A leucine in a short loop between two strands is the landmark of this site on the target, a MaoC family dehydratase from Armatimonas sp. Around it lie a proline, a valine and a methionine, with charged residues bordering this nonpolar patch. The binder is a 70-residue minibinder that presents two helices to it. The structures here are computed, and every statement about binding is a prediction drawn from a modeled interface, not a measurement.

Target sequence: MTIVPDLTALAERVGDEVAVSEWLCVDQERIQRFADATDDHQWIHVDPERAKQESLYGTTLVHGFLLLSLLPAFSAKAFSIQSGYRMILNCGVRAARFLRPVPSGANLRARFTLQSLEPVLMGKEAVWELVLEREGEPKPVAQVEWILRYLR

Starting binder: MTKEEMIEQAKREFVVGLARIESEAEEAREIAKKGPEPEKGLAFVAELKKEAIKWAKEQLELKIRKALAA

Computed backbone of the complex, before any changes:
Amino acid sequence: MTIVPDLTALAERVGDEVAVSEWLCVDQERIQRFADATDDHQWIHVDPERAKQESLYGTTLVHGFLLLSLLPAFSAKAFSIQSGYRMILNCGVRAARFLRPVPSGANLRARFTLQSLEPVLMGKEAVWELVLEREGEPKPVAQVEWILRYLR
Amino acid sequence: MTKEEMIEQAKREFVVGLARIESEAEEAREIAKKGPEPEKGLAFVAELKKEAIKWAKEQLELKIRKALAA
């Protein structure tokens, strides 16, 4: 857990890897809940027996958008900015690339690099680059450019 | 990137940032004009803009300092 005192301290870290999250396991139960919430029940995500028999991967796979939906959870397990804002607003993703399939039960973490921290009327806008890693896999499984505003 | 290139990048980002602050302030002023206390709302937007510009100048100075230290 990286502790950053305020936004002035954060600004000094532009260009740096600021934090690496704890590992988070994405199991079949979570995948099923996400499928139910989003109506994406494609068999490759929700049918372990069919995936075992018919998929090149041999297991079900995590939805790409489930990885994207977990960004706040990775952030909470990676760093805290102690002061300088009253609210954090999710302003979207500038880019997301799903690079490798993620099997059910994978342990994932995110590496957070601060690409920019620029003023906006109501506060500061950060662009974070996240590199998602799977335990035991040397190459990233996803890369995301995430836009957050730290509002006064 | 050379020191000169980093400084020019910082200046461009500063100009873009000022333009974004003004655009958002213009939007906020339109909301304030239609609000229940327009004069207080417009004064608040003016204060937000001053603070954002101050920080934009501080960021430009920081980026130049980092470029010269590279």
């Amino acid at each position: 857990m990286t502790i950053v005192p305020d936004l002035t301290a954060l600004a000094e870290r532009v260009g740096d890897e600021v934090a690496v999250s704890e590992w988070l396991c994405v199991d079949q139960e979570r995948i099923q809940r996400f499928a139910d919430a989003t109506d994406d029940h494609q068999w490759i995500h929700v049918d372990p027996e069919r995936a075992k028999q018919e998929s090149l991967y041999g297991t079900t796979l995590v939805h790409g958008f489930l990885l994207l939906s977990l960004l706040p959870a990775f952030s909470a397990k990676a760093f805290s900015i102690q002061s300088g804002y009253r609210m954090i607003l999710n302003c979207g993703v500038r880019a997301a690339r799903f690079l490798r399939p993620v099997p059910s039960g994978a342990n994932l973490r995110a590496r957070f690099t601060l690409q920019s921290l620029e003023p906006v009327l109501m506060g500061k806008e950060a662009v974070w680059e996240l590199v998602l890693e799977r335990e035991g896999e040397p190459k990233p499984v996803a890369q995301v450019e995430w836009i957050l505003r730290y509002l006064r | 990137m050379t020191k000169e290139e980093m400084i020019e990048q910082a200046k461009r980002e500063f100009v873009v940032g000022l333009a974004r602050i003004e655009s958002e302030a213009e939007e906020a002023r339109e909301i304030a004009k239609k609000g229940p206390e327009p004069e207080k709302g417009l004064a608040f937007v003016a204060e937000l803009k001053k603070e954002a510009i101050k920080w934009a100048k501080e960021q430009l100075e920081l980026k130049i300092r980092k470029a010269l230290a590279a």

The landmark is the target's Leu121. The binder's first helix lies against Pro119, Val120 and Leu121, while its second runs past the loop and the strand carrying Glu118 to reach Ala11 and Glu12 on a target helix. Each mutant makes one replacement in the running best, initially the starting binder, and only an improvement is carried forward.

The predicted outcome of Glu24 to Val is a large loss of binding. In the first helix, Glu24 lies against the target's Leu121, hydrogen-bonds to its backbone and forms a salt bridge with Arg149. Valine can make neither polar interaction, a likely cause, though the mutant has no reliable modeled placement to inspect.

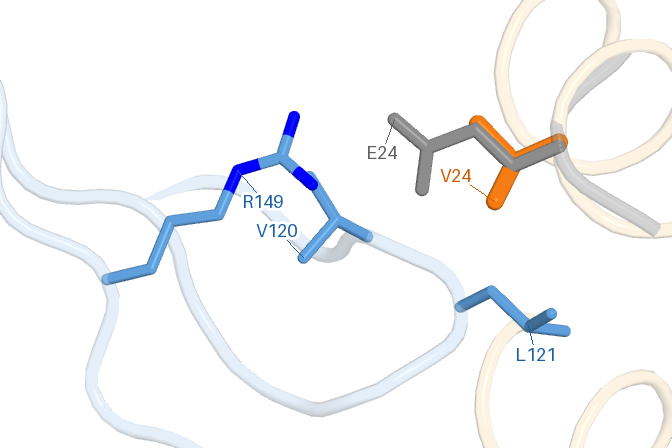
Glu24 to Val, overlaid on the earlier design's pose, with the old side chain gray, the new one orange, and target Val120, Leu121 and Arg149 blue. Dashes in these pictures mark polar contacts in a single prediction; only those that persist from model to model count as bonds in the text.

Set against the running best, Leu62 to His is predicted to bind more weakly. On the second helix, leucine rests on the target's Ala11 and Glu12. Histidine hydrogen-bonds to Glu12 but leaves Ala11, while binder Arg65 loses its salt bridge to Glu12 and Leu48 leaves target Met122. The new bond apparently cannot repay those losses.

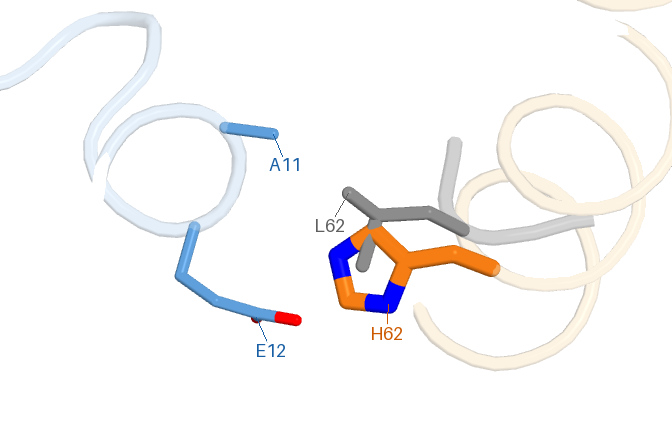
Leu62 to His, beside target Ala11 and Glu12.

Changing Glu13 to Arg reduces predicted affinity. Glu13, in the first helix, sits near the like-charged target Glu118, and arginine turns that repulsion into a salt bridge. Farther off, binder Trp55 gains contact with target Ala11, but Leu62 loses it and the Arg65 bridge to Glu12 breaks. A local gain may cost more elsewhere.

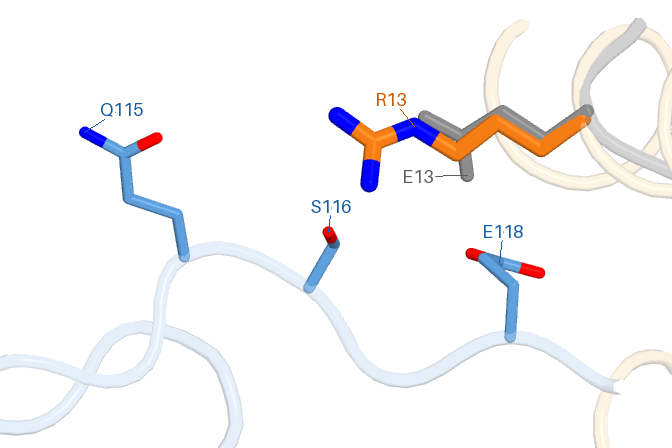
Glu13 to Arg, with target Gln115, Ser116 and Glu118.

After Ala52 to Val, the modeled interface is much less stable. This second-helix alanine only grazes the target's Pro119, Val120 and Leu121, whereas valine presses against them all. That looks like better packing, so the contacts do not explain the result.

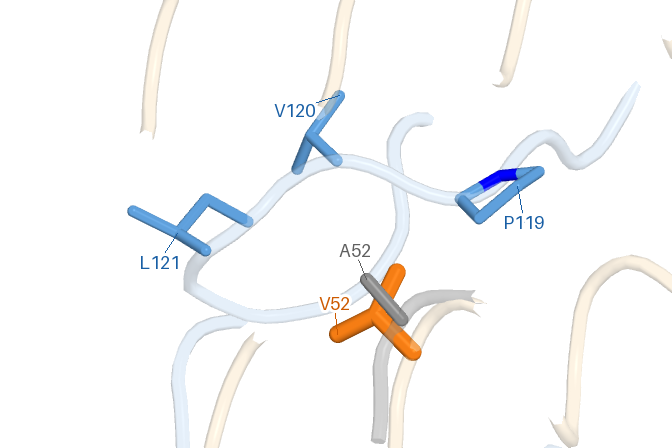
Ala52 to Val, facing target Pro119, Val120 and Leu121.

For predicted binding, Glu24 to Asp is harmful. Aspartate keeps the charge and still touches target Leu121, but loses the backbone hydrogen bond and the Arg149 salt bridge. Binder Ile21 leaves Pro119, and Trp55 shifts from Leu117 and Glu118 toward Gly123 and Arg152. Being one carbon shorter, aspartate probably lacks the reach this position needs.

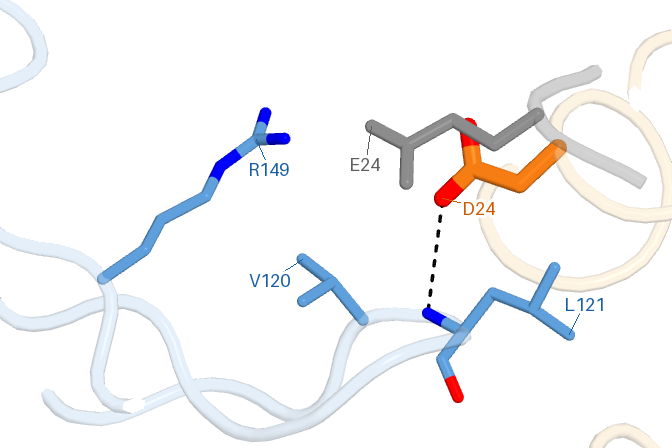
Glu24 to Asp, with target Val120, Leu121 and Arg149.

With Trp55 to Ile, the computed strength of binding shrinks. From the second helix, tryptophan covers the target's Leu117, Glu118, Pro119 and Lys124; isoleucine meets only Arg152. Binder Ala52 and Gln59 gain contacts, while Ile21 and Leu48 lose some. A compact side chain seems unable to replace the broad ring.

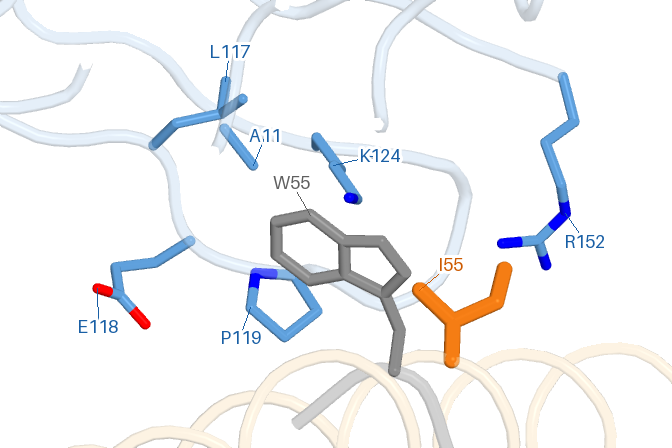
Trp55 to Ile, among target Leu117, Glu118, Pro119, Lys124 and Arg152.

Leu62 to Asp brings a predicted loss of binding. Aspartate gives up leucine's packing on target Ala11 and Glu12 and finds no lasting partner. Binder Arg65 and Lys66 also lose their links to Glu12, suggesting that an acid beside this acidic residue unsettles the neighborhood.

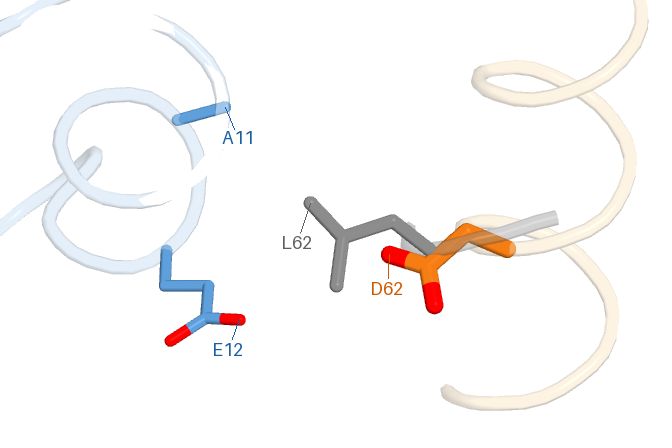
Leu62 to Asp, near target Ala11 and Glu12.

The Ala25 to Val mutant is expected to bind more weakly than the running best. In the first helix, alanine just brushes target Leu121, and valine settles against it. Meanwhile binder Trp55 loses Leu117 and Glu118, so the added bulk may shift how the helices sit.

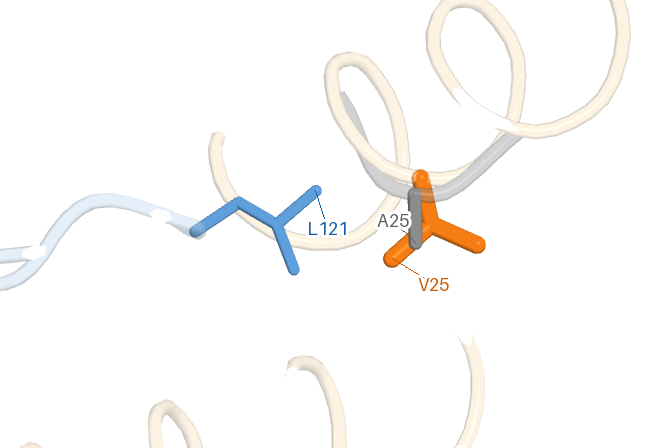
Ala25 to Val, next to target Leu121.

Replacing Ala56 with Asp lowers predicted affinity. Both side chains rest on target Pro119 from the second helix, but aspartate also brings a negative charge close to Glu118. Repulsion, in a spot that may have little spare room, is a reasonable explanation.

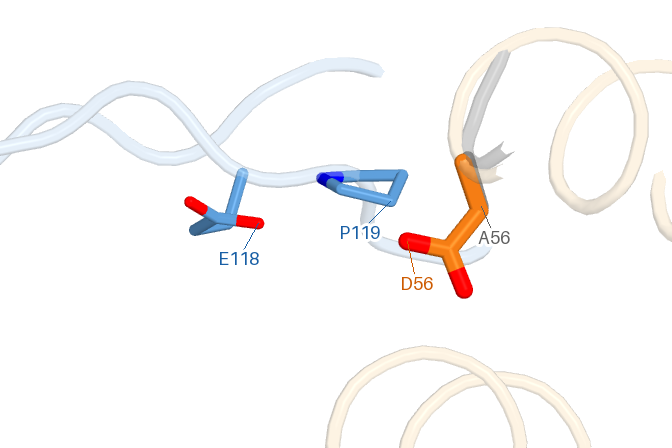
Ala56 to Asp, beside target Glu118 and Pro119.

The modeled interface after Trp55 to Tyr is plausibly less stable. Tyrosine keeps the packing on target Glu118, Pro119 and Lys124, and trades packing on Leu117 for a hydrogen bond to its backbone. Binder Arg65 loses its bridge to Glu12. Together with isoleucine, this suggests that tryptophan's breadth matters beyond simply being aromatic.

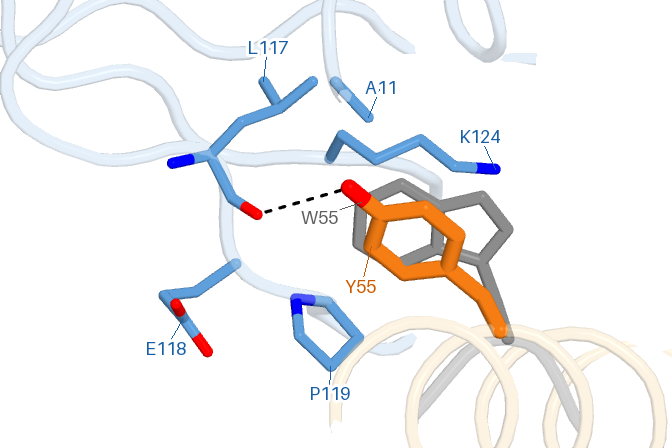
Trp55 to Tyr, with target Leu117, Glu118, Pro119 and Lys124.

For predicted binding, Ala69 to Lys is of little consequence. Near the end of the second helix, neither side chain holds a steady contact with the target. Binder Trp55 exchanges target Leu117 and Glu118 for Leu7 without apparent cost, and the replacement is not kept.

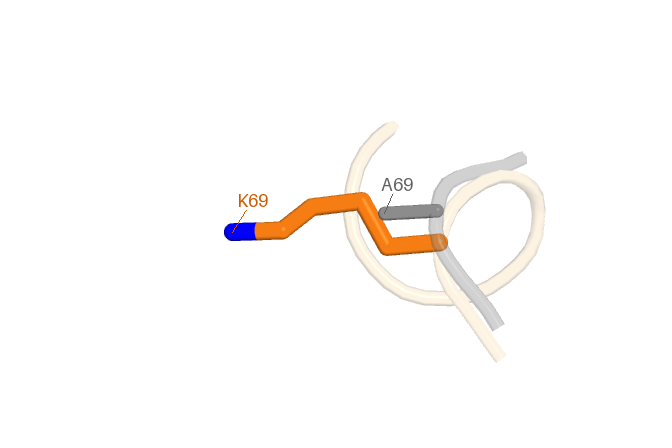
Ala69 to Lys, with no target residue close enough to draw.

With Gly35 to Met, the predicted strength of binding grows. The position lies in the binder's connecting loop, where neither residue makes lasting contact with the target, so the contacts offer no explanation. Methionine might restrict a flexible loop, but that is conjecture. Met35 joins the running best.

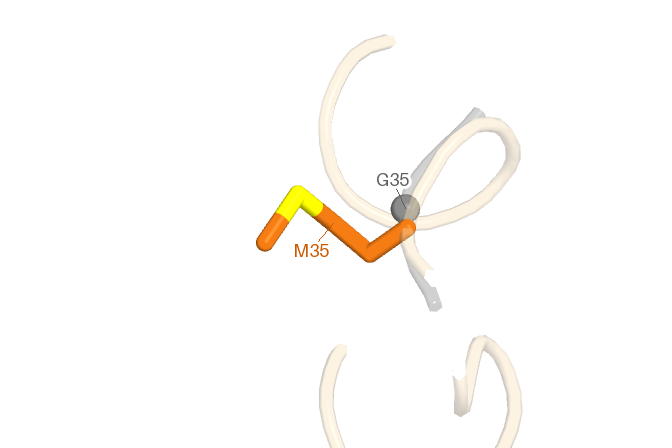
Gly35 to Met, with no target residue near enough to show.

The computed outcome of Glu51 to Lys is a loss of binding. In the running best, this second-helix glutamate forms a salt bridge with the target's Arg152. Lysine scarcely reaches that arginine and shares its charge, so the lost attraction probably accounts for the decline.

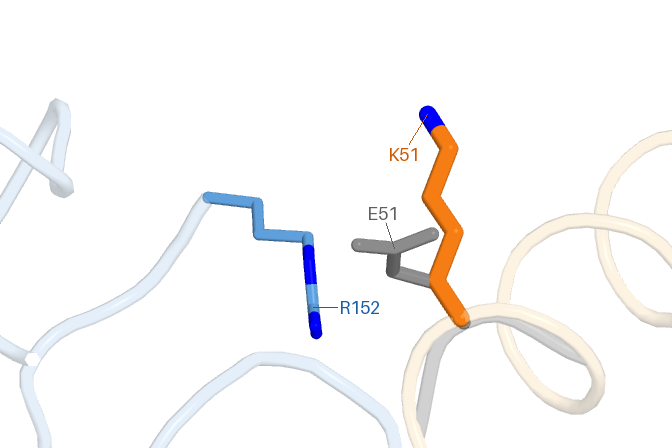
Glu51 to Lys, beside target Arg152.

Compared with the running best, Glu13 to Lys is predicted to bind less tightly. Lysine removes the like-charge pairing with target Glu118 but makes only glancing contact. As with arginine, binder Leu62 leaves Ala11 and Arg65 loses Glu12. Both positive residues seem to disturb that end of the interface, though it is unclear how.

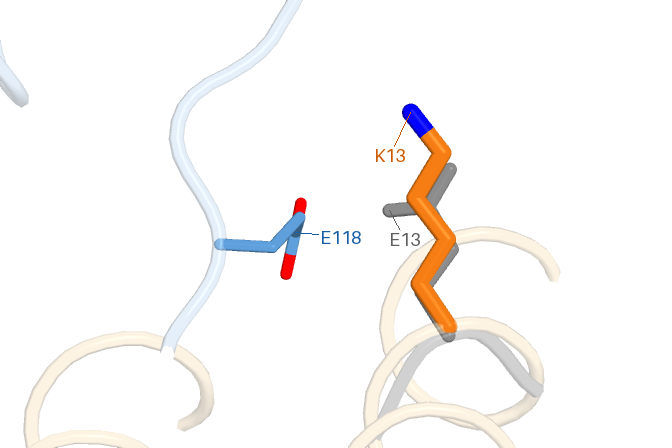
Glu13 to Lys, near target Glu118.

The Ala56 to Tyr replacement sharply reduces predicted affinity. Alanine sits directly against target Pro119, and with tyrosine no dependable bound arrangement emerges. The ring may simply not fit, consistent with the smaller penalty for aspartate.

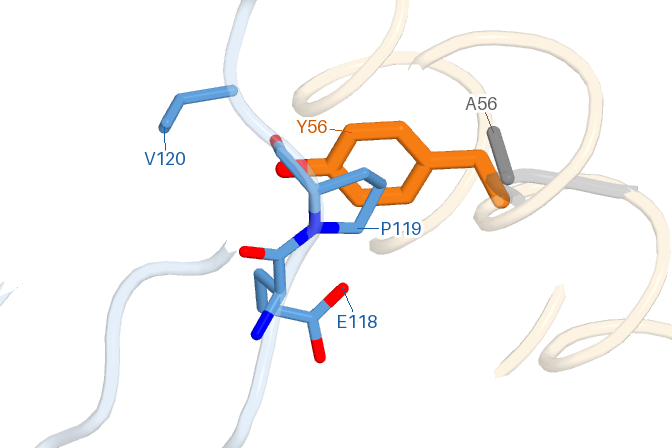
Ala56 to Tyr, overlaid on the earlier design's pose, with target Glu118, Pro119 and Val120.

After Lys66 to Leu, the modeled interface is less stable. Late in the second helix, lysine hydrogen-bonds to the target's backbone at Glu12. Leucine's side chain cannot donate such a bond and makes no steady contact, and binder Arg65 loses its salt bridge too. This edge appears to depend on polar links.

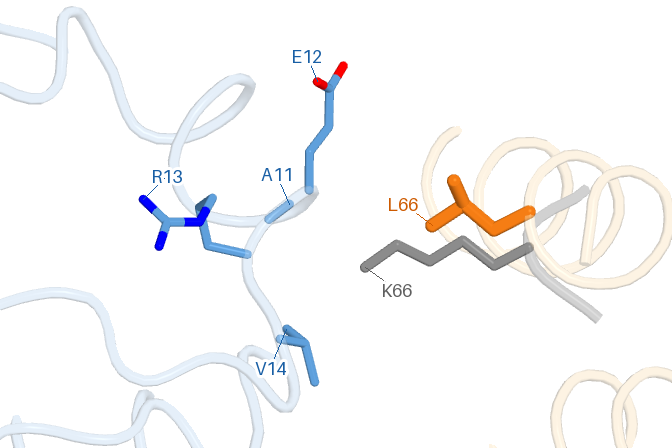
Lys66 to Leu, with target Ala11, Glu12, Arg13 and Val14.

Leu62 to Glu is detrimental to predicted binding. It exchanges packing on target Ala11 and Glu12 for a negative charge near Glu12. Binder Lys66 swaps its backbone hydrogen bond for a salt bridge to Glu12, while Arg65 loses its own. Histidine, aspartate and glutamate all point toward a nonpolar residue here.

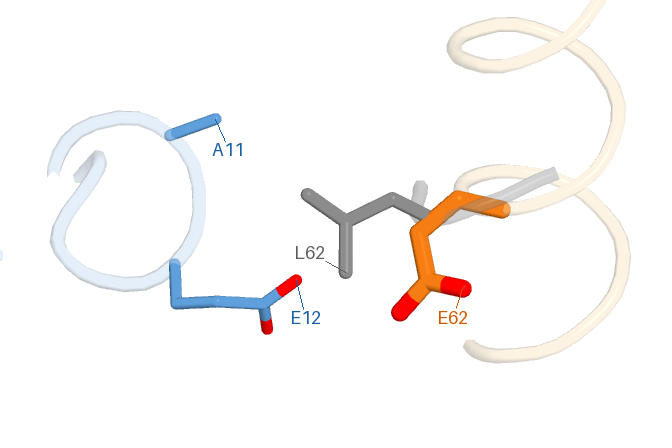
Leu62 to Glu, facing target Ala11 and Glu12.

With Ala52 to Ile, the predicted strength of binding stays about the same, and alanine is retained. Isoleucine lies against target Pro119 and Lys124. Binder Ala25 gains packing on Leu121 and Trp55 a hydrogen bond to Thr8, perhaps offsetting Leu62's loss of Ala11 and Arg65's loss of Glu12. Since isoleucine is larger than valine, size alone cannot explain valine's result.

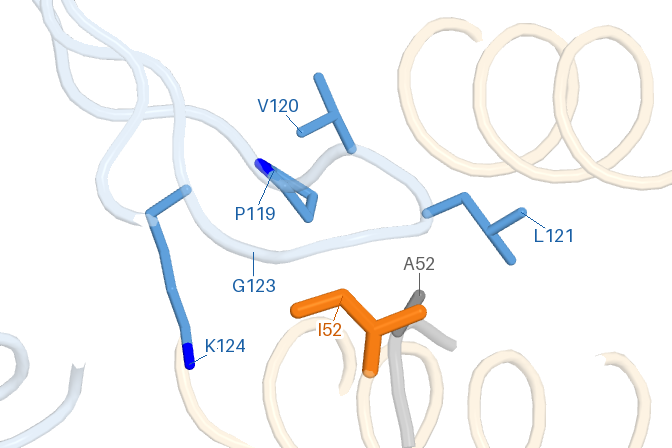
Ala52 to Ile, among target Pro119, Val120, Leu121, Gly123 and Lys124.

The predicted outcome of Gln59 to Asn is a gain in binding. From the second helix, glutamine only skims the target's Ala11 and Leu117. Asparagine hydrogen-bonds to the Leu117 backbone and to Glu118, and rests on Pro119, although binder Ile21 loses that proline. The shorter amide seems better placed to meet the strand, and it is kept.

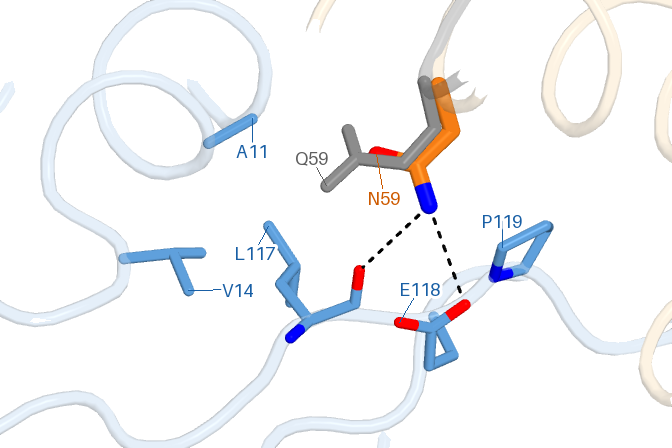
Gln59 to Asn, with target Leu117, Glu118 and Pro119.

The best design overall carries Gly35 to Met and Gln59 to Asn. It is predicted to bind far better than the starting binder, with a confidently modeled interface.

Final binder: MTKEEMIEQAKREFVVGLARIESEAEEAREIAKKMPEPEKGLAFVAELKKEAIKWAKENLELKIRKALAA

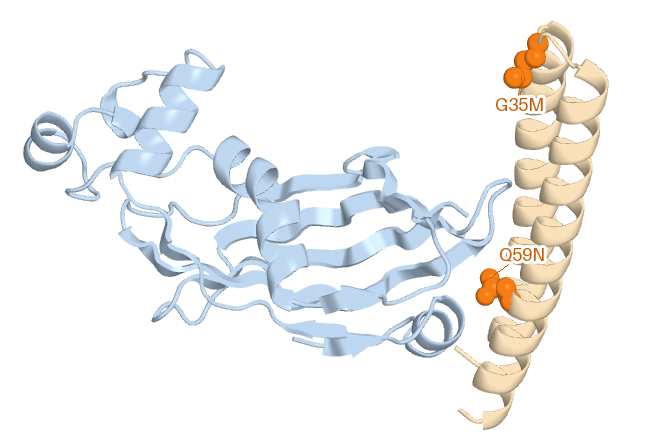
The final complex, target pale blue and binder pale orange, with the side chains that differ from the start as orange spheres.

Around the target's Leu121, the predictions favor nonpolar packing secured by well-placed polar groups. Binder position 24 wants glutamate, long enough to reach both the Leu121 backbone and Arg149. Position 55 wants tryptophan, which in the final model lies on Gly123, Lys124 and Arg152, and position 59 favors asparagine against Leu117, Glu118 and Pro119. Binder Arg20, Ile21 and Leu48 cover the target's loop, and Lys63 pairs with Glu118, though these were never varied. Toward target Ala11 and Glu12, the models prefer leucine at 62 and lysine at 66, with Arg65 supplying a salt bridge. Methionine at 35 is favored for reasons the contacts do not reveal.

The predictions discourage polar or acidic residues at binder position 62, lysine in place of the glutamate at 51, and a positive charge at 13, despite nearby target Glu118. Alanine is preferred at 25 and 56; at 52, isoleucine is tolerated but valine is not. In these models, an added contact is worth judging by what the rest of the interface gives up for it.